User: The target is a YecA family protein from Pseudomonadota: MFDDANGPKLIYSKYGGPIEEDGITVEVRIYRLETSNEWTLEVVDDTGTSTVWEGTFSSDREAFIEFKLTVEEEGMVTFLNDPLDSEVAPVVRH

The starting binder is a nanobody, with both chains numbered sequentially: QVQLQESGGGLVQPGGSLRLSCAASGTGALIGIAGWYRQAPGKERELVASIFRGGDTIYAESVEGRFTISRDNVKNTLYLQMNSLKPEDTAMYYCRDFSSNSWGQGTQVTVSS

The two are predicted to dock like this:
Amino acid sequence: MFDDANGPKLIYSKYGGPIEEDGITVEVRIYRLETSNEWTLEVVDDTGTSTVWEGTFSSDREAFIEFKLTVEEEGMVTFLNDPLDSEVAPVVRH
Amino acid sequence: QVQLQESGGGLVQPGGSLRLSCAASGTGALIGIAGWYRQAPGKERELVASIFRGGDTIYAESVEGRFTISRDNVKNTLYLQMNSLKPEDTAMYYCRDFSSNSWGQGTQVTVSS
Repeated sequence: MFDDANGPKLIYSKYGGPIEEDGITVEVRIYRLETSNEWTLEVVDDTGTSTVWEGTFSSDREAFIEFKLTVEEEGMVTFLNDPLDSEVAPVVRH
Repeated sequence: QVQLQESGGGLVQPGGSLRLSCAASGTGALIGIAGWYRQAPGKERELVASIFRGGDTIYAESVEGRFTISRDNVKNTLYLQMNSLKPEDTAMYYCRDFSSNSWGQGTQVTVSS
């Protein structure tokens, strides 16, 4: 018999969700494949601009800490799309 | 340059308590995000608890309800109160200042009957 047609799904962390700071709201997405222990961090601004970290995290808590550290160092503005930029491709952080 | 020194580890029976301290020196030490990690023999280092600039905290599931992270800004010291200790809490415990990516040398906690 071949494998179940229902492939693995994404598991979203409780630490994700909409977060507002300094008058800016972003959607924090912390997720993993249900078959994986490695978490991905993605932050989406209100225009749909996505920032994705290239590396993974061993826990959702560490992904969340990375988000908070980024905000502490750079401010929420780091996630916003430049209004003069017509490109919508994800921003990749290393 | 930030320097961190942990203390307060030791040998304790299951169900016992310990309070770890992390004394900091250097400009900006322990003002922002800070935390405790631990590493048991043969295992990867794991986050135990973290405290944020605004005072919010997060914990690993394995310690939630038993451990409490706190900070004294006057003494420039980070604490980890560990209650209801279990043998699986045995590890070297490390303090981290996230802004400077500084670590202490660690303090050993051993929970054994």

Model: All structures and binding effects here come from computational prediction, not laboratory measurement.

User: In the first trial, is I33D likely to make the binder stickier?

Model: No, likely far less sticky. The binder's I33, in CDR1, nestles against the target's helical I65, K68, L69 and E72. Aspartate yields no reliable complex, probably because it puts a charge against hydrophobic side chains and near acidic E72. The starting design stays.

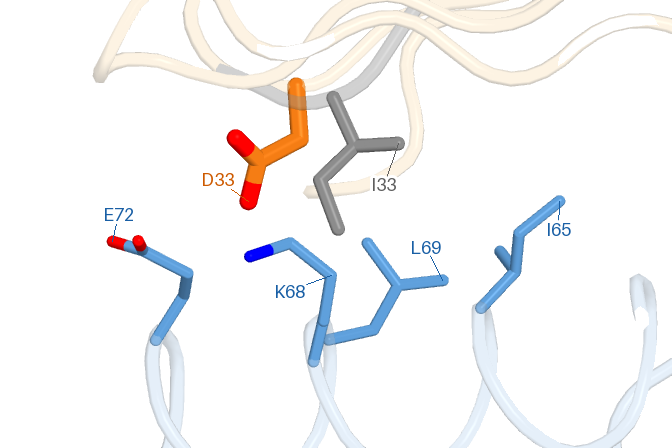
I33D beside target I65, K68, L69 and E72, with the old side chain gray, the new orange and target residues blue. Throughout, dashed lines are the polar contacts of just the one model drawn; the discussion ignores those that don't recur across predictions.

User: True or false: G32H+F52W+R53K+I58D would favor binding.

Model: False; it is predicted to disfavor binding. In CDR2, W52 keeps phenylalanine's contacts, while D58 trades target I65 for a hydrogen bond to Y15 and a salt bridge with R61. However, K53 loses arginine's salt bridge to target E72, which H32, like glycine, only grazes. The losses may outweigh the gains, though no substitution is isolated.

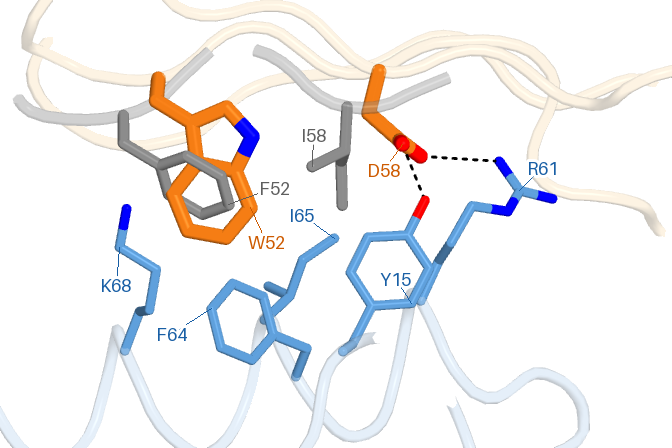
F52W and I58D with target Y15, R61, F64, I65 and K68.

User: Does F52L undermine what the best design so far does well?

Model: No, it keeps pace in the predictions. The binder's F52 lies against target F64, I65 and K68, and the smaller leucine retains only K68. Compensation may come from binder I58 reaching F64 and Y59 forming a backbone hydrogen bond to R61. With no clear gain, F52 stays.

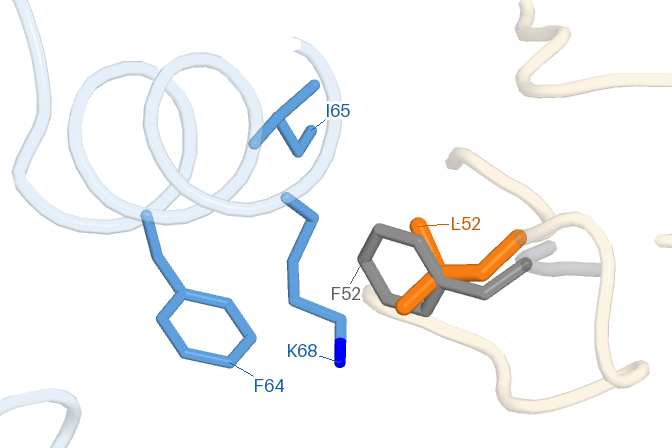
F52L with target F64, I65 and K68.

User: Is G32V+I33F+S99Y likely to make the binder stickier?

Model: No, likely far less sticky. All three side chains grow: at the binder's closely fitted I33, at neighboring G32, and at CDR3's S99, which skims target L69, E72 and E73. No dependable pose emerges, perhaps through crowding against the helix.

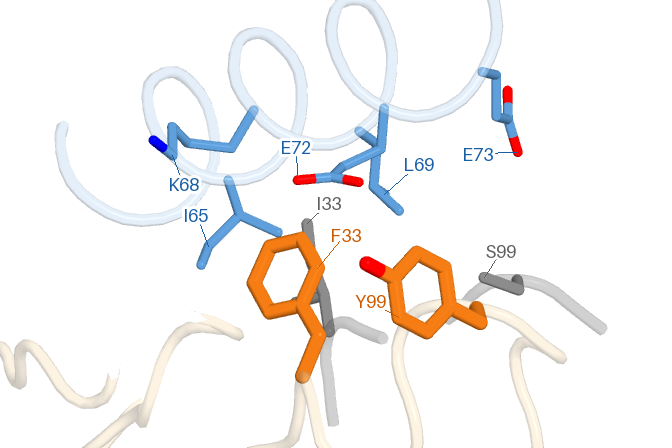
I33F and S99Y with target I65, K68, L69, E72 and E73.

User: True or false: F98W would favor binding.

Model: True, as predicted. This CDR3 position rests on target I65 and L69 with either ring, and the binder's framework Y37 now meets target E62. The broader indole may cover the hydrophobic pair more fully. This becomes the best design so far.

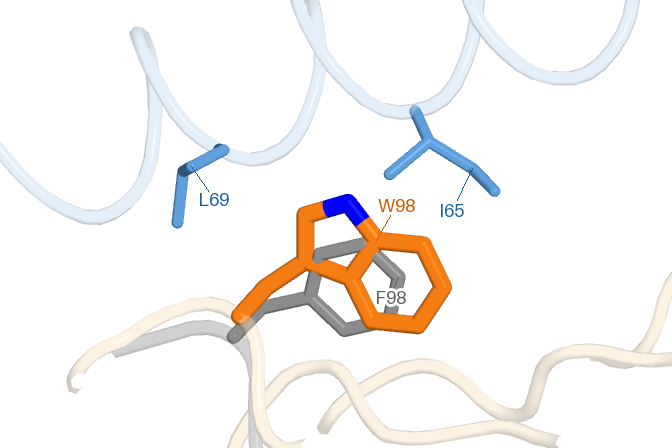
F98W with target I65 and L69.

User: Does I33H+I58Q+W98E+S99I undermine that design?

Model: Yes, it is predicted to undermine it severely, leaving the pose uncertain. Binder I33, I58 and W98 all touch target I65, and all turn polar or charged as the peripheral S99 grows. Losing that hydrophobic cover is a plausible cause.

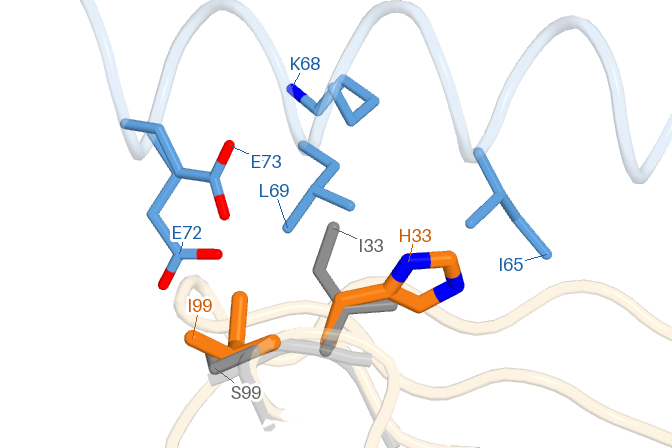
I33H and S99I, overlaid on the earlier pose, with target I65, K68, L69, E72 and E73.

User: Is I31L+D56E+Y59F likely to make the binder stickier?

Model: Yes, likely stickier. Binder position 31 makes no steady contact either way. In CDR2, the longer E56 just reaches target K68, an opposite charge. F59 forms a backbone hydrogen bond to target R61, which tyrosine only brushed. Credit cannot be divided, and all three carry forward.

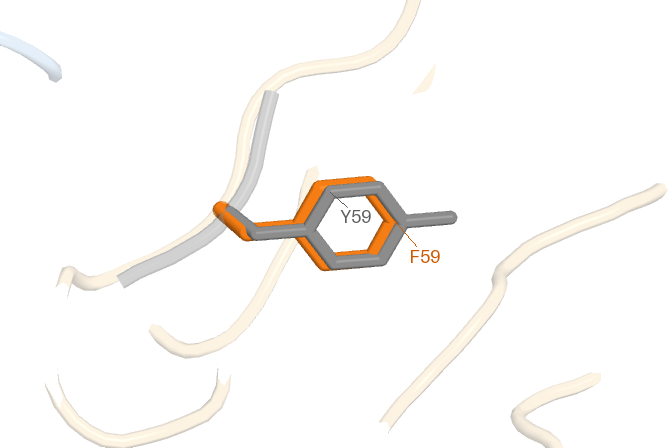
Y59F, with no target residue close enough to be drawn.

User: True or false: E56P would favor binding.

Model: False; it is expected to disfavor binding strongly, with no credible pose. The binder's E56 only grazes target K68, so that contact hardly explains the drop. Proline may instead distort CDR2 by restricting its backbone.

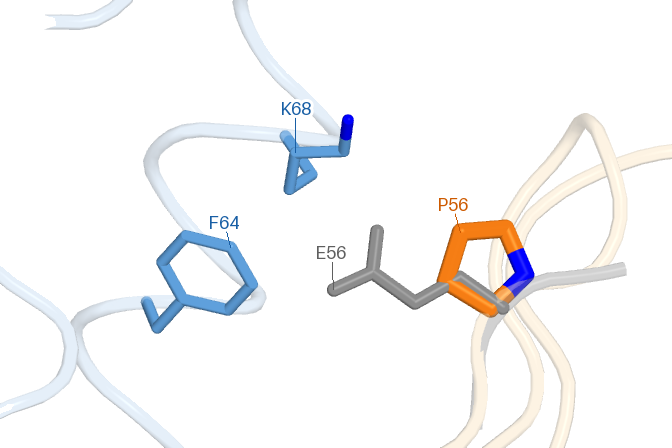
E56P, overlaid on the earlier pose, with target F64 and K68.

User: Does G28R+I33T+R53I+F59Y undermine the best design so far?

Model: Yes, badly, according to predictions that settle on no arrangement. Threonine makes binder position 33 smaller and more polar, and R53I removes a positive charge near target E72. Either could matter. G28 had no steady contact, and Y59 was tolerated earlier.

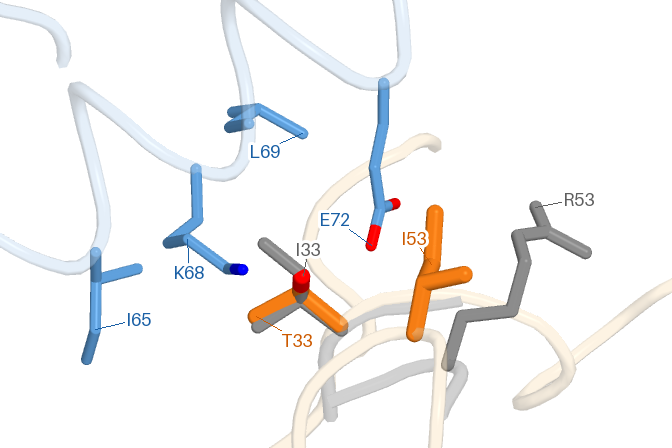
I33T and R53I, overlaid on the earlier pose, with target I65, K68, L69 and E72.

User: Is I33Q+R53E+E56D+F59Y likely to make the binder stickier?

Model: No, likely far less sticky, with no trustworthy complex. Binder positions 56 and 59 merely revert, so suspicion falls on polar glutamine facing target I65 and L69, and on E53, which could repel target E72.

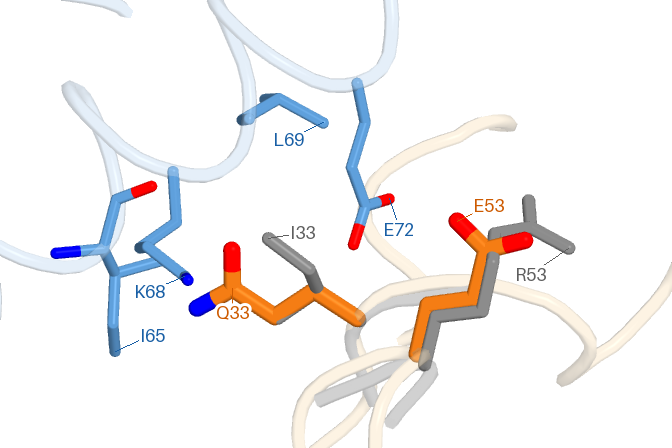
I33Q and R53E, overlaid on the earlier pose, with target I65, K68, L69 and E72.

User: True or false: I58F would favor binding.

Model: False; modelled binding is far worse. The binder's I58 fits against target R61 and I65, and phenylalanine leaves the pose unresolved. Since the smaller aspartate docked in an earlier combination, ring bulk seems the likely problem.

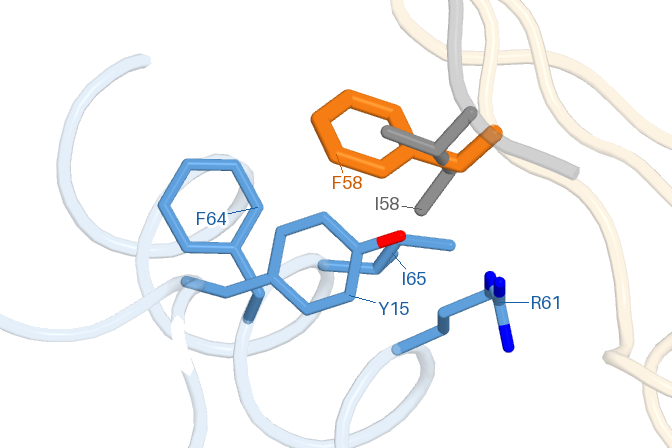
I58F with target Y15, R61, F64 and I65.

User: Does S50W undermine the best design so far?

Model: Yes, it is predicted to undermine it greatly. The binder's small S50, in CDR2, sits directly against target I65. Tryptophan gives no convincing complex, suggesting too little room for it.

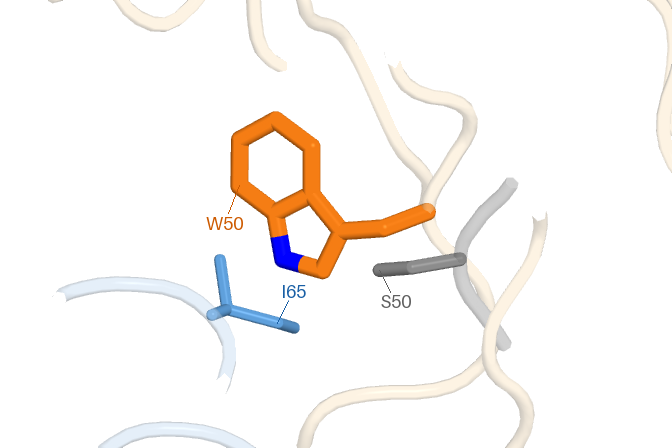
S50W with target I65.

User: Is S50K+F52R+R53K likely to make the binder stickier?

Model: No, likely far less sticky, and the docking is uncertain. K53 keeps its charge near target E72, but binder K50 and R52 bring long, charged chains to where serine met I65 and phenylalanine met F64, I65 and K68. That largely hydrophobic surface probably suits them poorly.

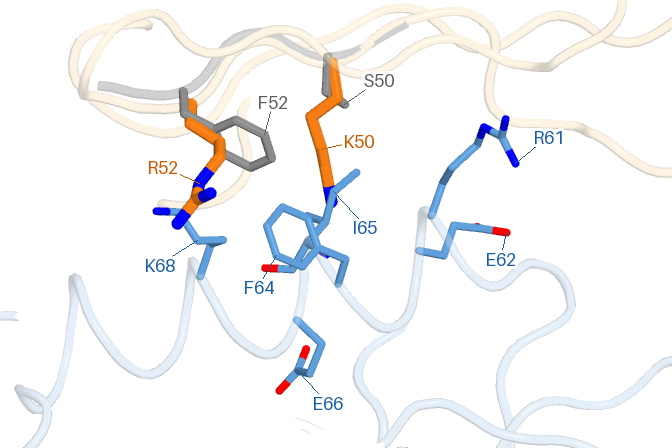
F52R and S50K, overlaid on the earlier pose, with target R61, E62, F64, I65, E66 and K68.

User: True or false: S50W+W98V+N101Y would favor binding.

Model: False; predicted binding falls sharply, without a reliable pose. S50W was already damaging alone. Shrinking binder W98 over target I65 and L69 and enlarging N101, which skims target H94, brings no rescue.

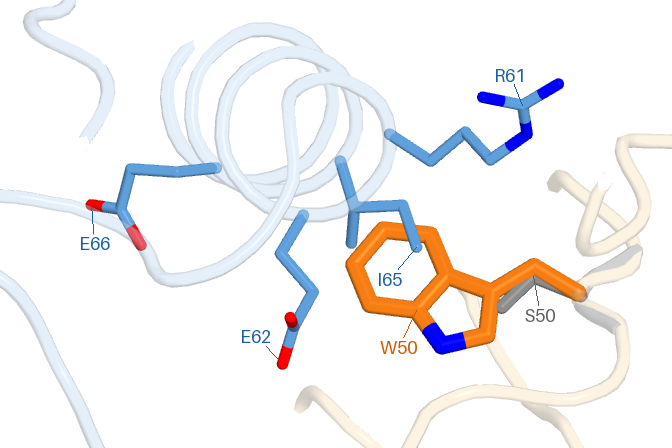
S50W, overlaid on the earlier pose, with target R61, E62, I65 and E66.

User: Does I33L+I58F+S99R undermine the best design so far?

Model: Yes, heavily in the predictions, which offer no firm pose. I58F could account for this alone. That obscures the effects of reshaping binder I33 against the helix and placing arginine near target L69 and E73.

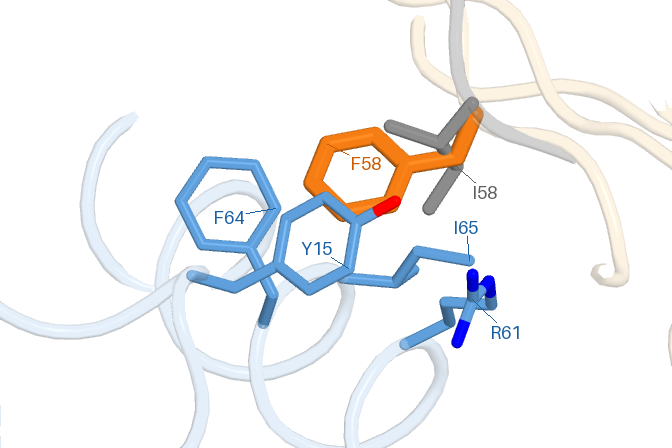
I58F, overlaid on the earlier pose, with target Y15, R61, F64 and I65.

User: Is I33Y+S50F+F52Q likely to make the binder stickier?

Model: No, likely far less sticky, with no well-defined complex. All three binder positions touch target I65. The new rings at 33 and 50 may crowd it, while glutamine removes the hydrophobic ring that also met F64 and K68.

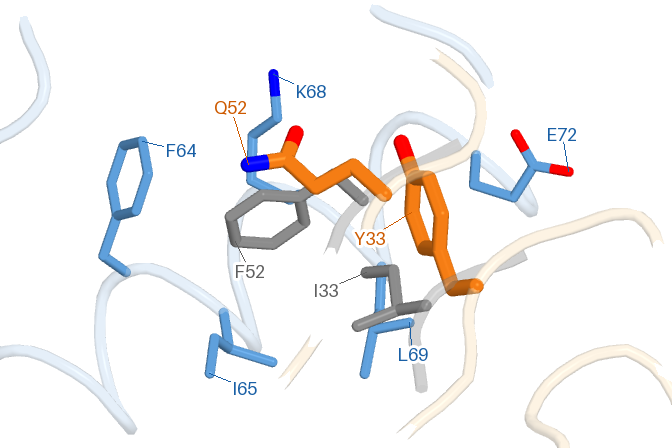
I33Y and F52Q with target F64, I65, K68, L69 and E72.

User: True or false: L30D+F59L+W98F+S99G would favor binding.

Model: True, the predictions favor it, and all four are kept. Binder position 30 still has no steady contact, F98 holds target I65 and L69, and G99 lightly touches L69, E73 and now R93. L59 loses the backbone hydrogen bond to target R61, but framework L47 gains one. Binder R53 closes on E72 and I58 reaches F64, while L47, S50 and I58 leave I65. The binder seems to reseat, though no single substitution can be credited.

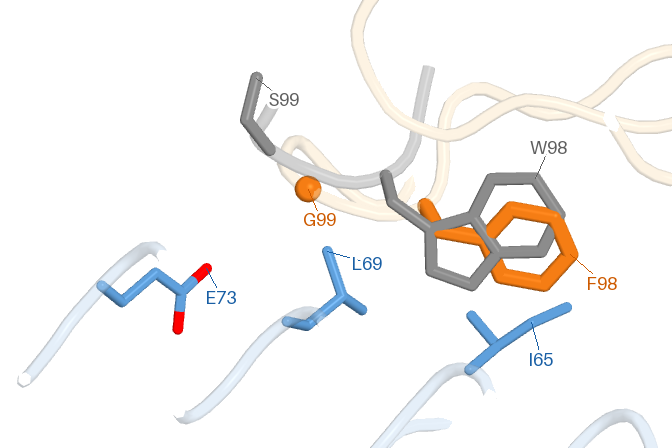
W98F and S99G with target I65, L69 and E73.

User: Which design is best overall?

Model: That last one, whose predicted binding is far better than the starting design's, with a confidently modelled interface. Its net substitutions are L30D+I31L+D56E+Y59L+S99G.

Its sequence is: QVQLQESGGGLVQPGGSLRLSCAASGTGADLGIAGWYRQAPGKERELVASIFRGGETILAESVEGRFTISRDNVKNTLYLQMNSLKPEDTAMYYCRDFGSNSWGQGTQVTVSS

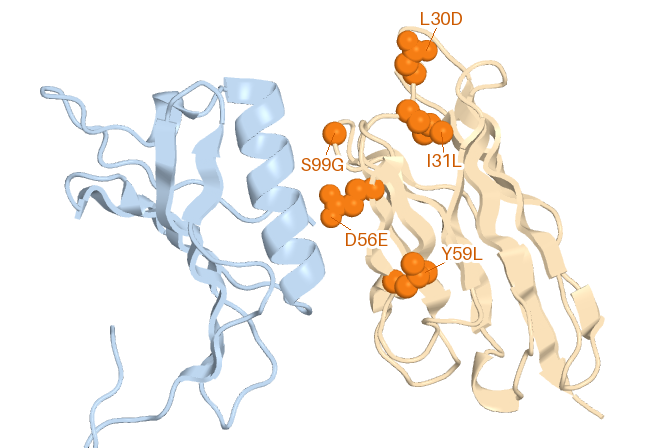
The final complex, with the target pale blue, the binder pale orange and side chains differing from the start as orange spheres.

User: What does this target want from a binder?

Model: The predictions favor fitted hydrophobic cover over the target's helical F64, I65, K68 and L69. On the binder, that means isoleucine at 33, an aromatic ring at 98, phenylalanine at 52 (leucine does about as well), and isoleucine at 58 against target Y15, R61 and F64. Polar contacts flank this patch: binder R53 forms a salt bridge with E72, Y37 hydrogen-bonds to E62, and L47 makes a backbone hydrogen bond to R61. The favored designs keep positions 50 and 99 small.

The predictions disfavor aspartate at 33, tryptophan at 50, proline at 56 and phenylalanine at 58, each damaging alone. Every other replacement of I33 also fares badly, though only in combinations, so the safest course is to preserve it and avoid adding charge or excess bulk against target I65.